# Editing a nanobody against a DUF4911 protein

The target was a DUF4911 domain-containing protein from Carboxydocella.

Target sequence: MAKRYRGQGGVSTVRPGGHPEEVFLKIKIAPGCIRYLKNILEGYEHLAFMVPLNGREGIVALHTTSSLKNNLIAVLENLPFPVVFLYD

Starting nanobody, numbered sequentially like the target: QVQLVESGGGLVRPGGSLRLSCAASGSSFYPSLMGWYRQAPGKQRELVARITLSGSTDYADSVKGRFTISRDNAKNAVYLQMNSLKPEDTAVYYCNARKSVRSPTDYWGQGTQVTVSS

Predicted complex (target, then binder):
């Protein structure tokens, strides 16, 4: 066991002084709302970027950081259309 | 489909405490809103407390300062810590989950009885 970043065979902790822990949310929205959501997120500096997973079904991944995750969820909860938070 | 399972109800003396738990199972999503309603005999069901996925809370005035709602998003579970219980808190307590804040789709538990009595 040479470094504190290695647990019992894998990476297990956030590294000090490194970049933020990257996370994502998987969500479902009406397909017609995808462009609108993308434009909203682009108005927030560094909050998230969107990757479509299934555009026909309105399923997208929103990539963010662990420190911004709750802020992102709060923004999504206040949008003028339904947002469903899916399991990863 | 989504099923809500409540626990933690019972009989307690005035001034006592109870902790209610509710877990959602069979769900492919994290409910955006989870909460507790209560219904006393002959009365309408009323909001007690609710909490969003991001952690925002809302309480009925009659329970503010005495009840605390919390949730564990990894377990899709919601909890109600009830302190300083009064006889007027006697009711059936129902767990509620909403798929999305802007959606009309609600899910309800079967209820758990809370009785506050000498």

All structures and binding effects are computed estimates that await experimental confirmation.

## Candidate 1: Y30G + S54M

Y30G + S54M appeared, in the prediction, to impair binding severely relative to the starting design, the initial baseline. Binder Tyr30 (CDR1) had packed against target Phe85, Leu86 and Tyr87, while binder Ser54 (CDR2) had hydrogen-bonded to target Glu77. Glycine removed an aromatic ring and methionine replaced a hydroxyl with bulk. Either could explain why no reliable complex emerged.

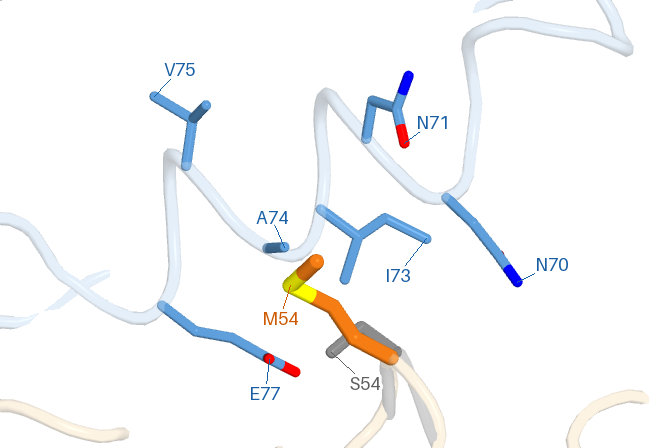
S54M overlaid on the earlier pose near target Ile73, Ala74 and Glu77, with the old side chain gray, the new one orange and target residues blue. Each close-up shows one of several predicted models, with close polar atoms joined by dashes; only those that persist from model to model count as bonds in the text.

## Candidate 2: L53I + K99G

With L53I + K99G in place, predicted engagement was far worse than for the baseline. Binder Leu53 (CDR2) had rested on target Ile73 and Phe85, and binder Lys99 (CDR3) on target Val84. Isoleucine preserved hydrophobicity, whereas glycine removed a side chain and could loosen its loop. Their effects could not be separated, and the binding position was uncertain.

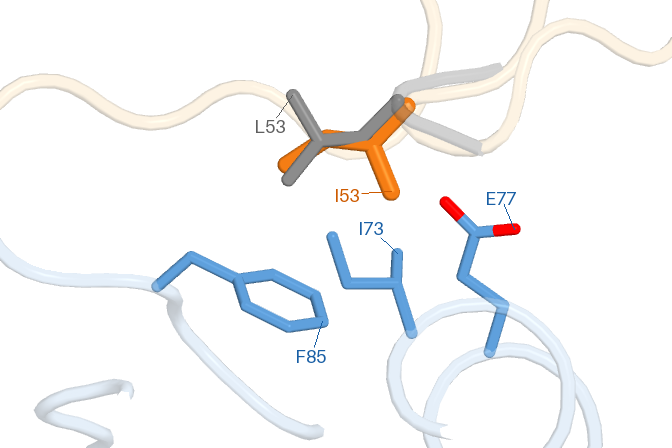
L53I overlaid on the earlier pose beside target Ile73, Glu77 and Phe85.

## Candidate 3: L53V + R102F

For L53V + R102F, the predicted outcome was a large loss of affinity, without a dependable pose. Binder Arg102 (CDR3) had lain along target Pro80, Phe81 and Pro82 and hydrogen-bonded to the backbone of target Leu79. Phenylalanine could not supply that bond, and valine shortened the binder's hydrophobic contact at position 53. Both may have contributed.

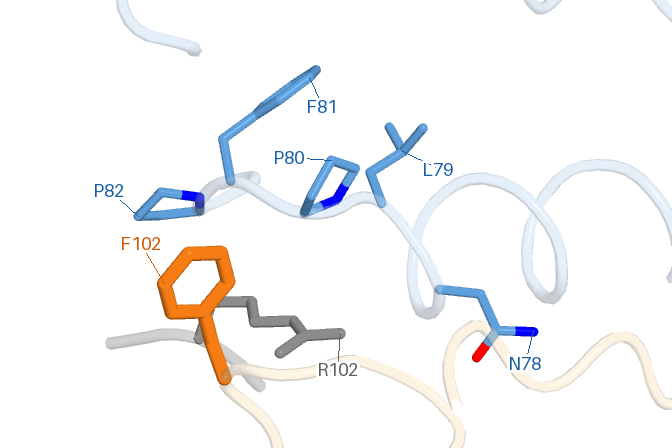
R102F beside the target stretch from Asn78 to Pro82.

## Candidate 4: S28T

When S28T was applied, binding was expected to persist about unchanged. Binder Ser28 (CDR1) had shared a backbone hydrogen bond with target Tyr87, whereas threonine only grazed target Leu86 and Tyr87. That bond therefore seemed dispensable. The starting design remained the baseline.

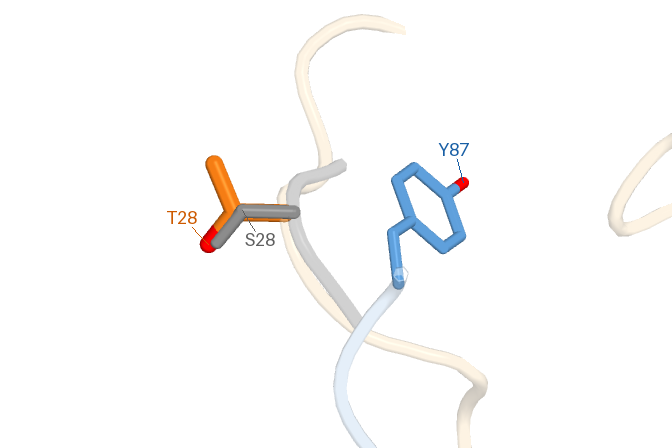
S28T next to target Tyr87.

## Candidate 5: S54D + K99G

S54D + K99G appeared to weaken modelled binding greatly, leaving no credible pose. Aspartate put a negative charge where binder Ser54 had bonded to the acidic target Glu77, and glycine again removed the side chain that met target Val84. Repulsion and lost packing were both plausible causes.

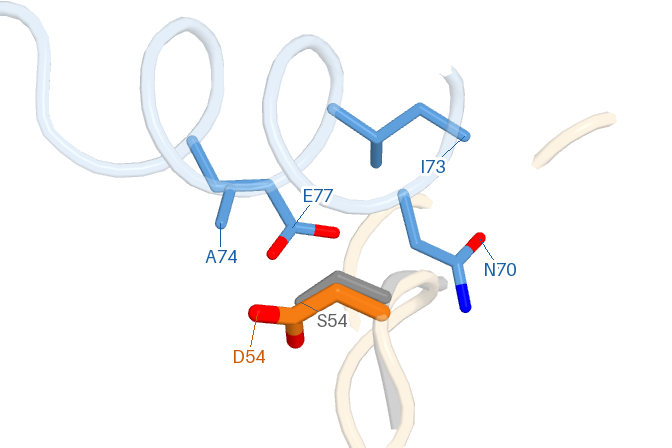
S54D overlaid on the earlier pose near target Asn70, Ile73, Ala74 and Glu77.

## Candidate 6: S28T + P31L

With S28T + P31L in place, the target was predicted to be engaged better, and this became the baseline. Binder Thr28 again made only glancing contact, and neither proline nor leucine at CDR1 position 31 touched the target consistently. Elsewhere, binder Tyr30 gained packing on target Val11 and a hydrogen bond to the target Gly10 backbone, while binder Asn73 bonded to the target Gly9 backbone.

Since S28T alone had been neutral, the gain pointed to P31L, alone or in combination. Removing proline's backbone restraint may have let CDR1 settle differently.

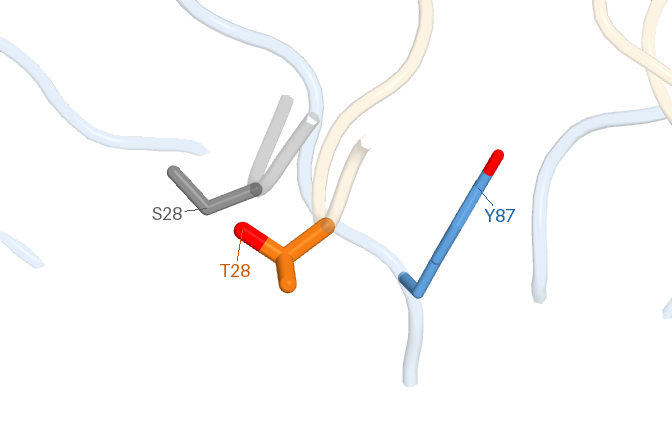
S28T beside target Tyr87.

## Candidate 7: Y30N

For Y30N, the prediction was a large loss of affinity. Binder Tyr30 had touched target Gly10, Val11 and Phe85 through Tyr87, and shared a backbone hydrogen bond with Phe85. Asparagine could in principle keep that bond, yet no reliable complex formed. This single edit suggested that the broad aromatic side chain itself mattered.

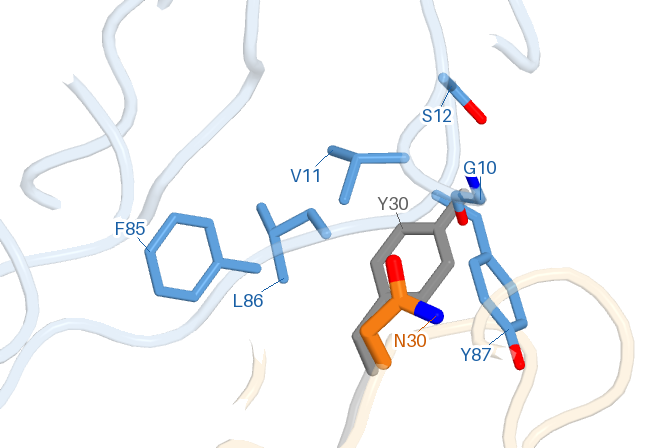
Y30N overlaid on the earlier pose among target Gly10, Val11, Phe85, Leu86 and Tyr87.

## Candidate 8: F29V + Y30R

When F29V + Y30R was applied, binding was expected to weaken sharply, and the binder could not be placed with confidence. Valine shrank binder Phe29 (CDR1), which had leaned on target Val84, while arginine exchanged the Tyr30 ring for a flexible, charged chain. Every candidate lacking Tyr30 had fared badly, which made Y30R the likelier cause.

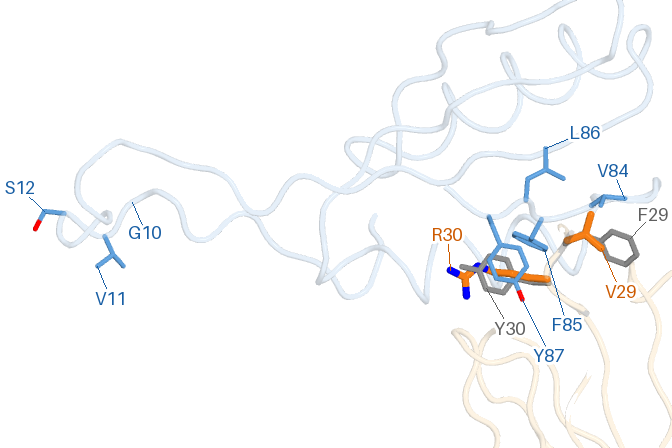
F29V + Y30R near target Gly10, Val11 and Val84 through Tyr87.

## Candidate 9: F29V

F29V appeared to improve predicted binding and was carried forward. Binder Val29 kept the contact with target Val84, added packing on target Leu86 and hydrogen-bonded through its backbone to target Tyr87. A compact, β-branched residue may fit this target strand better than phenylalanine.

The gain came although binder Tyr30 and Asn73 lost their bonds to target Gly10 and Gly9, and Tyr30 left target Val11. Those contacts thus seemed optional. The result also further implicated Y30R in candidate 8.

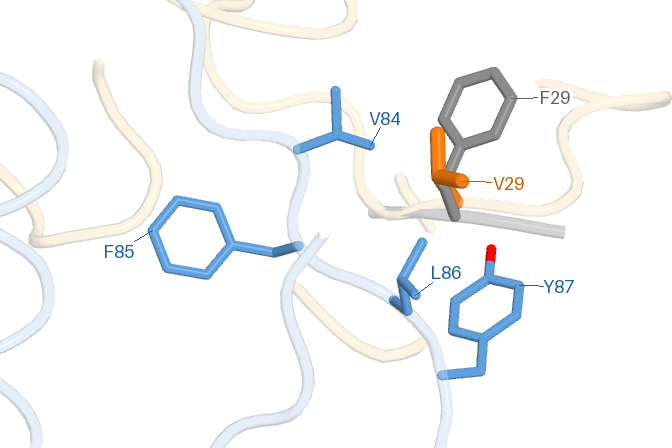
F29V along target Val84, Phe85, Leu86 and Tyr87.

## Candidate 10: L53I

With L53I in place, modelled engagement was better, giving a new baseline. Like leucine, binder Ile53 packed on target Ile73 and Phe85 and bonded through its backbone to target Glu77. The unchanged contacts did not explain the gain, though a subtly better fit was possible. K99G now looked the likelier liability in candidate 2, although the baseline had changed since then.

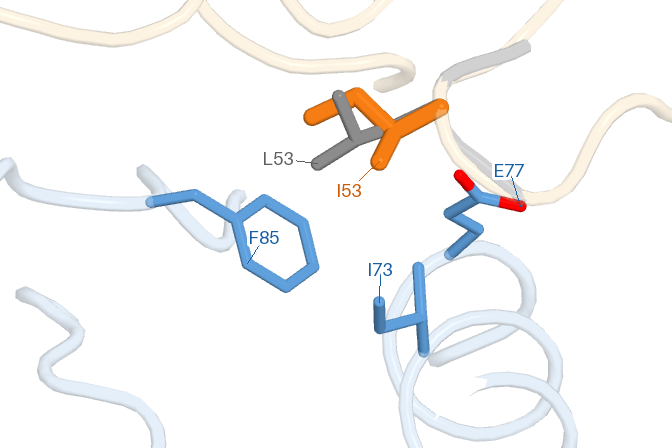
L53I beside target Ile73, Glu77 and Phe85.

## Candidate 11: T52R + R98K

For T52R + R98K, the computed outcome was a loss of affinity. Binder Thr52 (CDR2) had hydrogen-bonded to target Glu77, but arginine merely packed against it, despite their opposite charges. Binder Ser54 also lost its backbone bond to target Asn70 and its packing on target Ile73 and Ala74. Neither residue at binder position 98 (CDR3) made lasting contact, so suspicion fell on T52R.

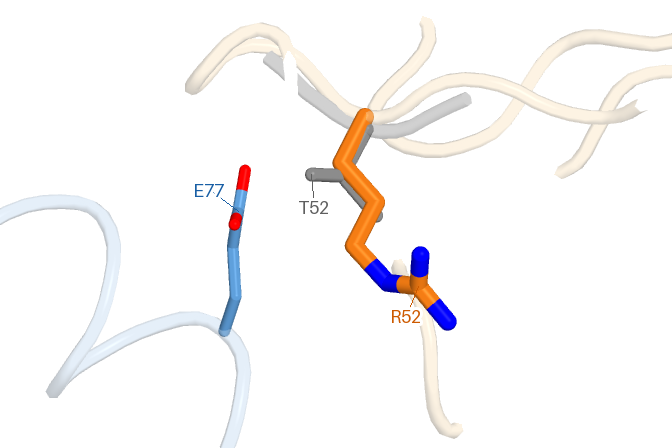
T52R next to target Glu77.

## Candidate 12: S27G + S32N

When S27G + S32N was applied, binding was expected to weaken greatly. In CDR1, binder position 27 skimmed target Tyr87 both before and after. Binder Ser32 had brushed target Val83 and Phe85, whereas asparagine pressed on target Glu77. Binder Val29 lost its backbone bond to target Tyr87. Added flexibility at 27 or added bulk at 32 might have shifted the loop.

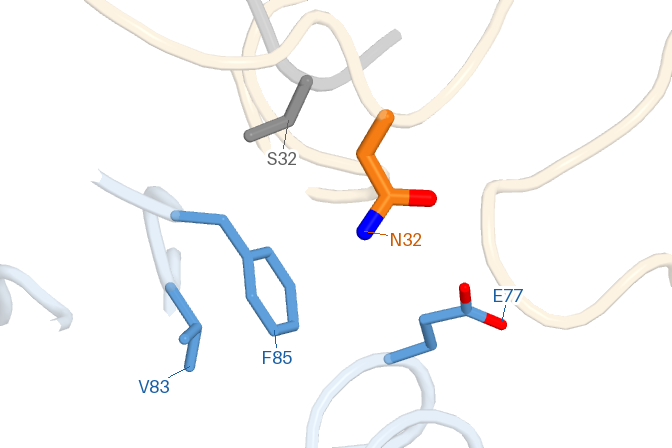
S32N near target Glu77, Val83 and Phe85.

## Candidate 13: I53Y + S54N

I53Y + S54N appeared to impair computed binding severely, and no convincing pose resulted. Binder Ile53 and Ser54 had sat closely against the target helix bearing Asn70, Ile73, Ala74 and Glu77. Both replacements were larger, so crowding was plausible, but neither could be blamed individually.

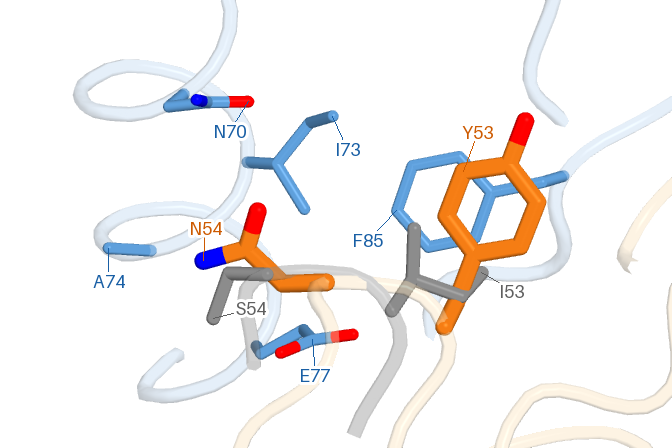
I53Y + S54N near target Asn70, Ile73, Ala74, Glu77 and Phe85.

## Candidate 14: T52R

With T52R in place, predicted engagement was worse than for the baseline. The hydrogen bond to target Glu77 vanished again, as did the contacts of binder Ser54 with target Asn70, Ile73 and Ala74. New packing between binder Ala74 and target Arg6 did not compensate. T52R was thus enough to account for candidate 11, probably because its long side chain displaced CDR2 from the helix.

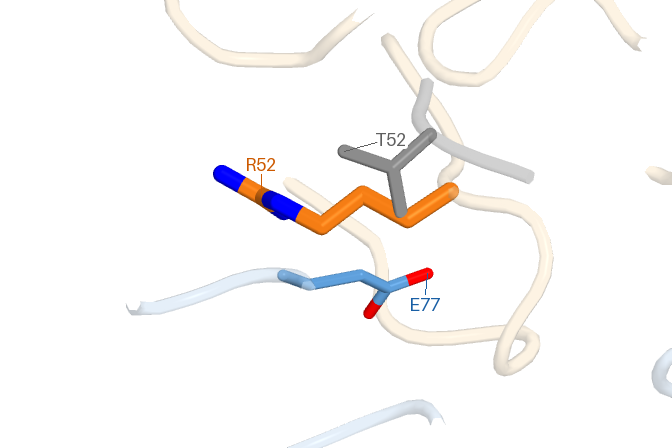
T52R beside target Glu77.

## Candidate 15: S32G + T105E

For S32G + T105E, the predicted outcome was a gain of affinity, and both edits entered the baseline. Glycine gave up the faint contacts of binder Ser32 with target Val83 and Phe85. Binder position 105 (CDR3) had no persistent target contact as threonine or glutamate. The contacts offered no explanation, and neither edit could be credited alone.

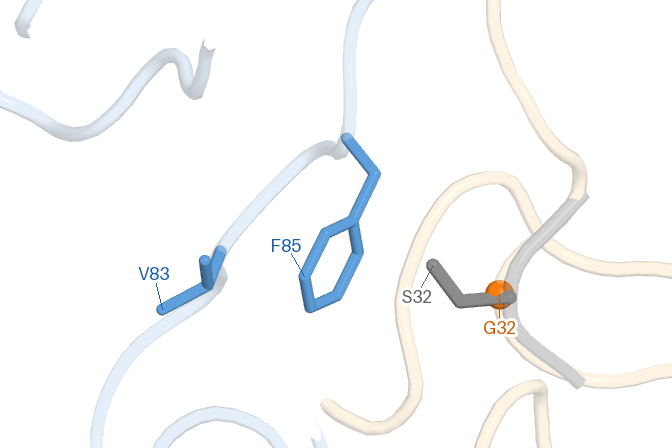
S32G near target Val83 and Phe85.

## Candidate 16: S54D

When S54D was applied, binding was expected to weaken markedly. Binder Asp54 still packed on target Ile73 and Ala74, but lost serine's hydrogen bonds to target Asn70 and Glu77 and placed its negative charge close to Glu77. A new bond from binder Ser100 to the target Val83 backbone did not offset this. The likely cause was the exchange of a hydrogen-bond donor for a repelling charge.

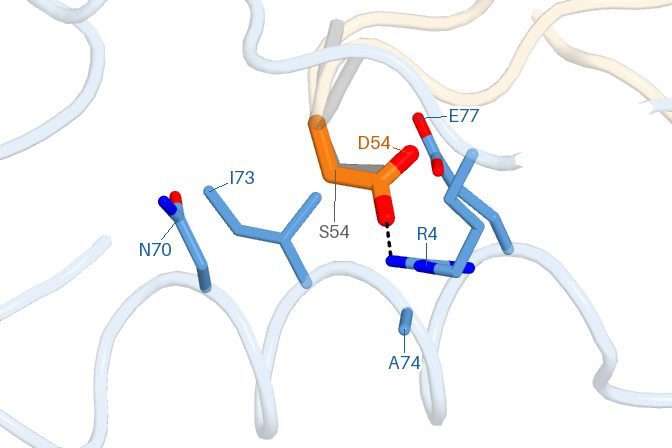
S54D near target Asn70, Ile73, Ala74 and Glu77, with the old binder overlaid on the new pose.

## The resulting design

Candidate 15 was the best overall, carrying S28T + F29V + P31L + S32G + L53I + T105E. Its interface was modelled with confidence, and its predicted binding was far better than that of the starting design.

Final sequence: QVQLVESGGGLVRPGGSLRLSCAASGSTVYLGLMGWYRQAPGKQRELVARITISGSTDYADSVKGRFTISRDNAKNAVYLQMNSLKPEDTAVYYCNARKSVRSPEDYWGQGTQVTVSS

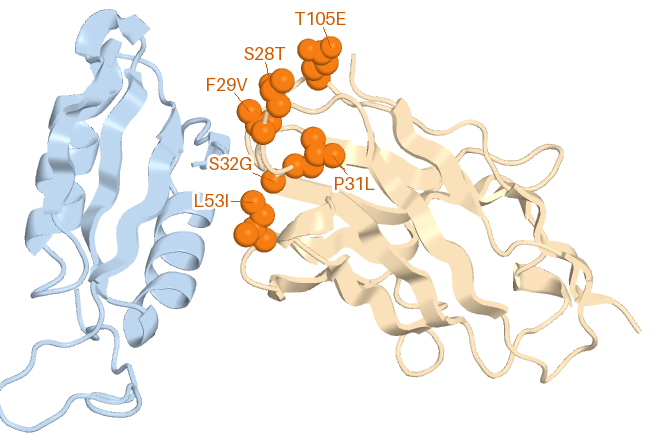
The final complex, with the target pale blue, the binder pale orange and side chains that differ from the start as orange spheres.

## What the predictions favored

Along the target segment from Val84 to Tyr87, the predictions favored a compact hydrophobic valine at binder position 29 and an aromatic tyrosine at 30, both also making backbone hydrogen bonds. Binder framework residue Asn76 bonded to target Tyr87 but was never varied.

At the target helix, they favored small hydroxyl-bearing residues, binder Thr52 and Ser54, bonding to target Glu77. Between them, binder Ile53 packed on target Ile73 and Phe85. Opposite charge alone did not make a good partner for Glu77.

In CDR3, binder Ser100 met target Pro82 and Val83, binder Val101 met target Glu77, and binder Arg102 covered the target loop from Leu79 to Pro82. None was changed in isolation, so their side-chain requirements remained uncertain. The binder's Leu31, Gly32 and Glu105 accompanied predicted gains without steady contact.

The predictions argued most clearly against replacing binder Tyr30, and against arginine at 52 or aspartate at 54. With less certainty, since they were tried only in pairs, they also disfavored other enlargements at 53 and 54, asparagine at 32, glycine at 27 or 99, valine at 53 and phenylalanine at 102.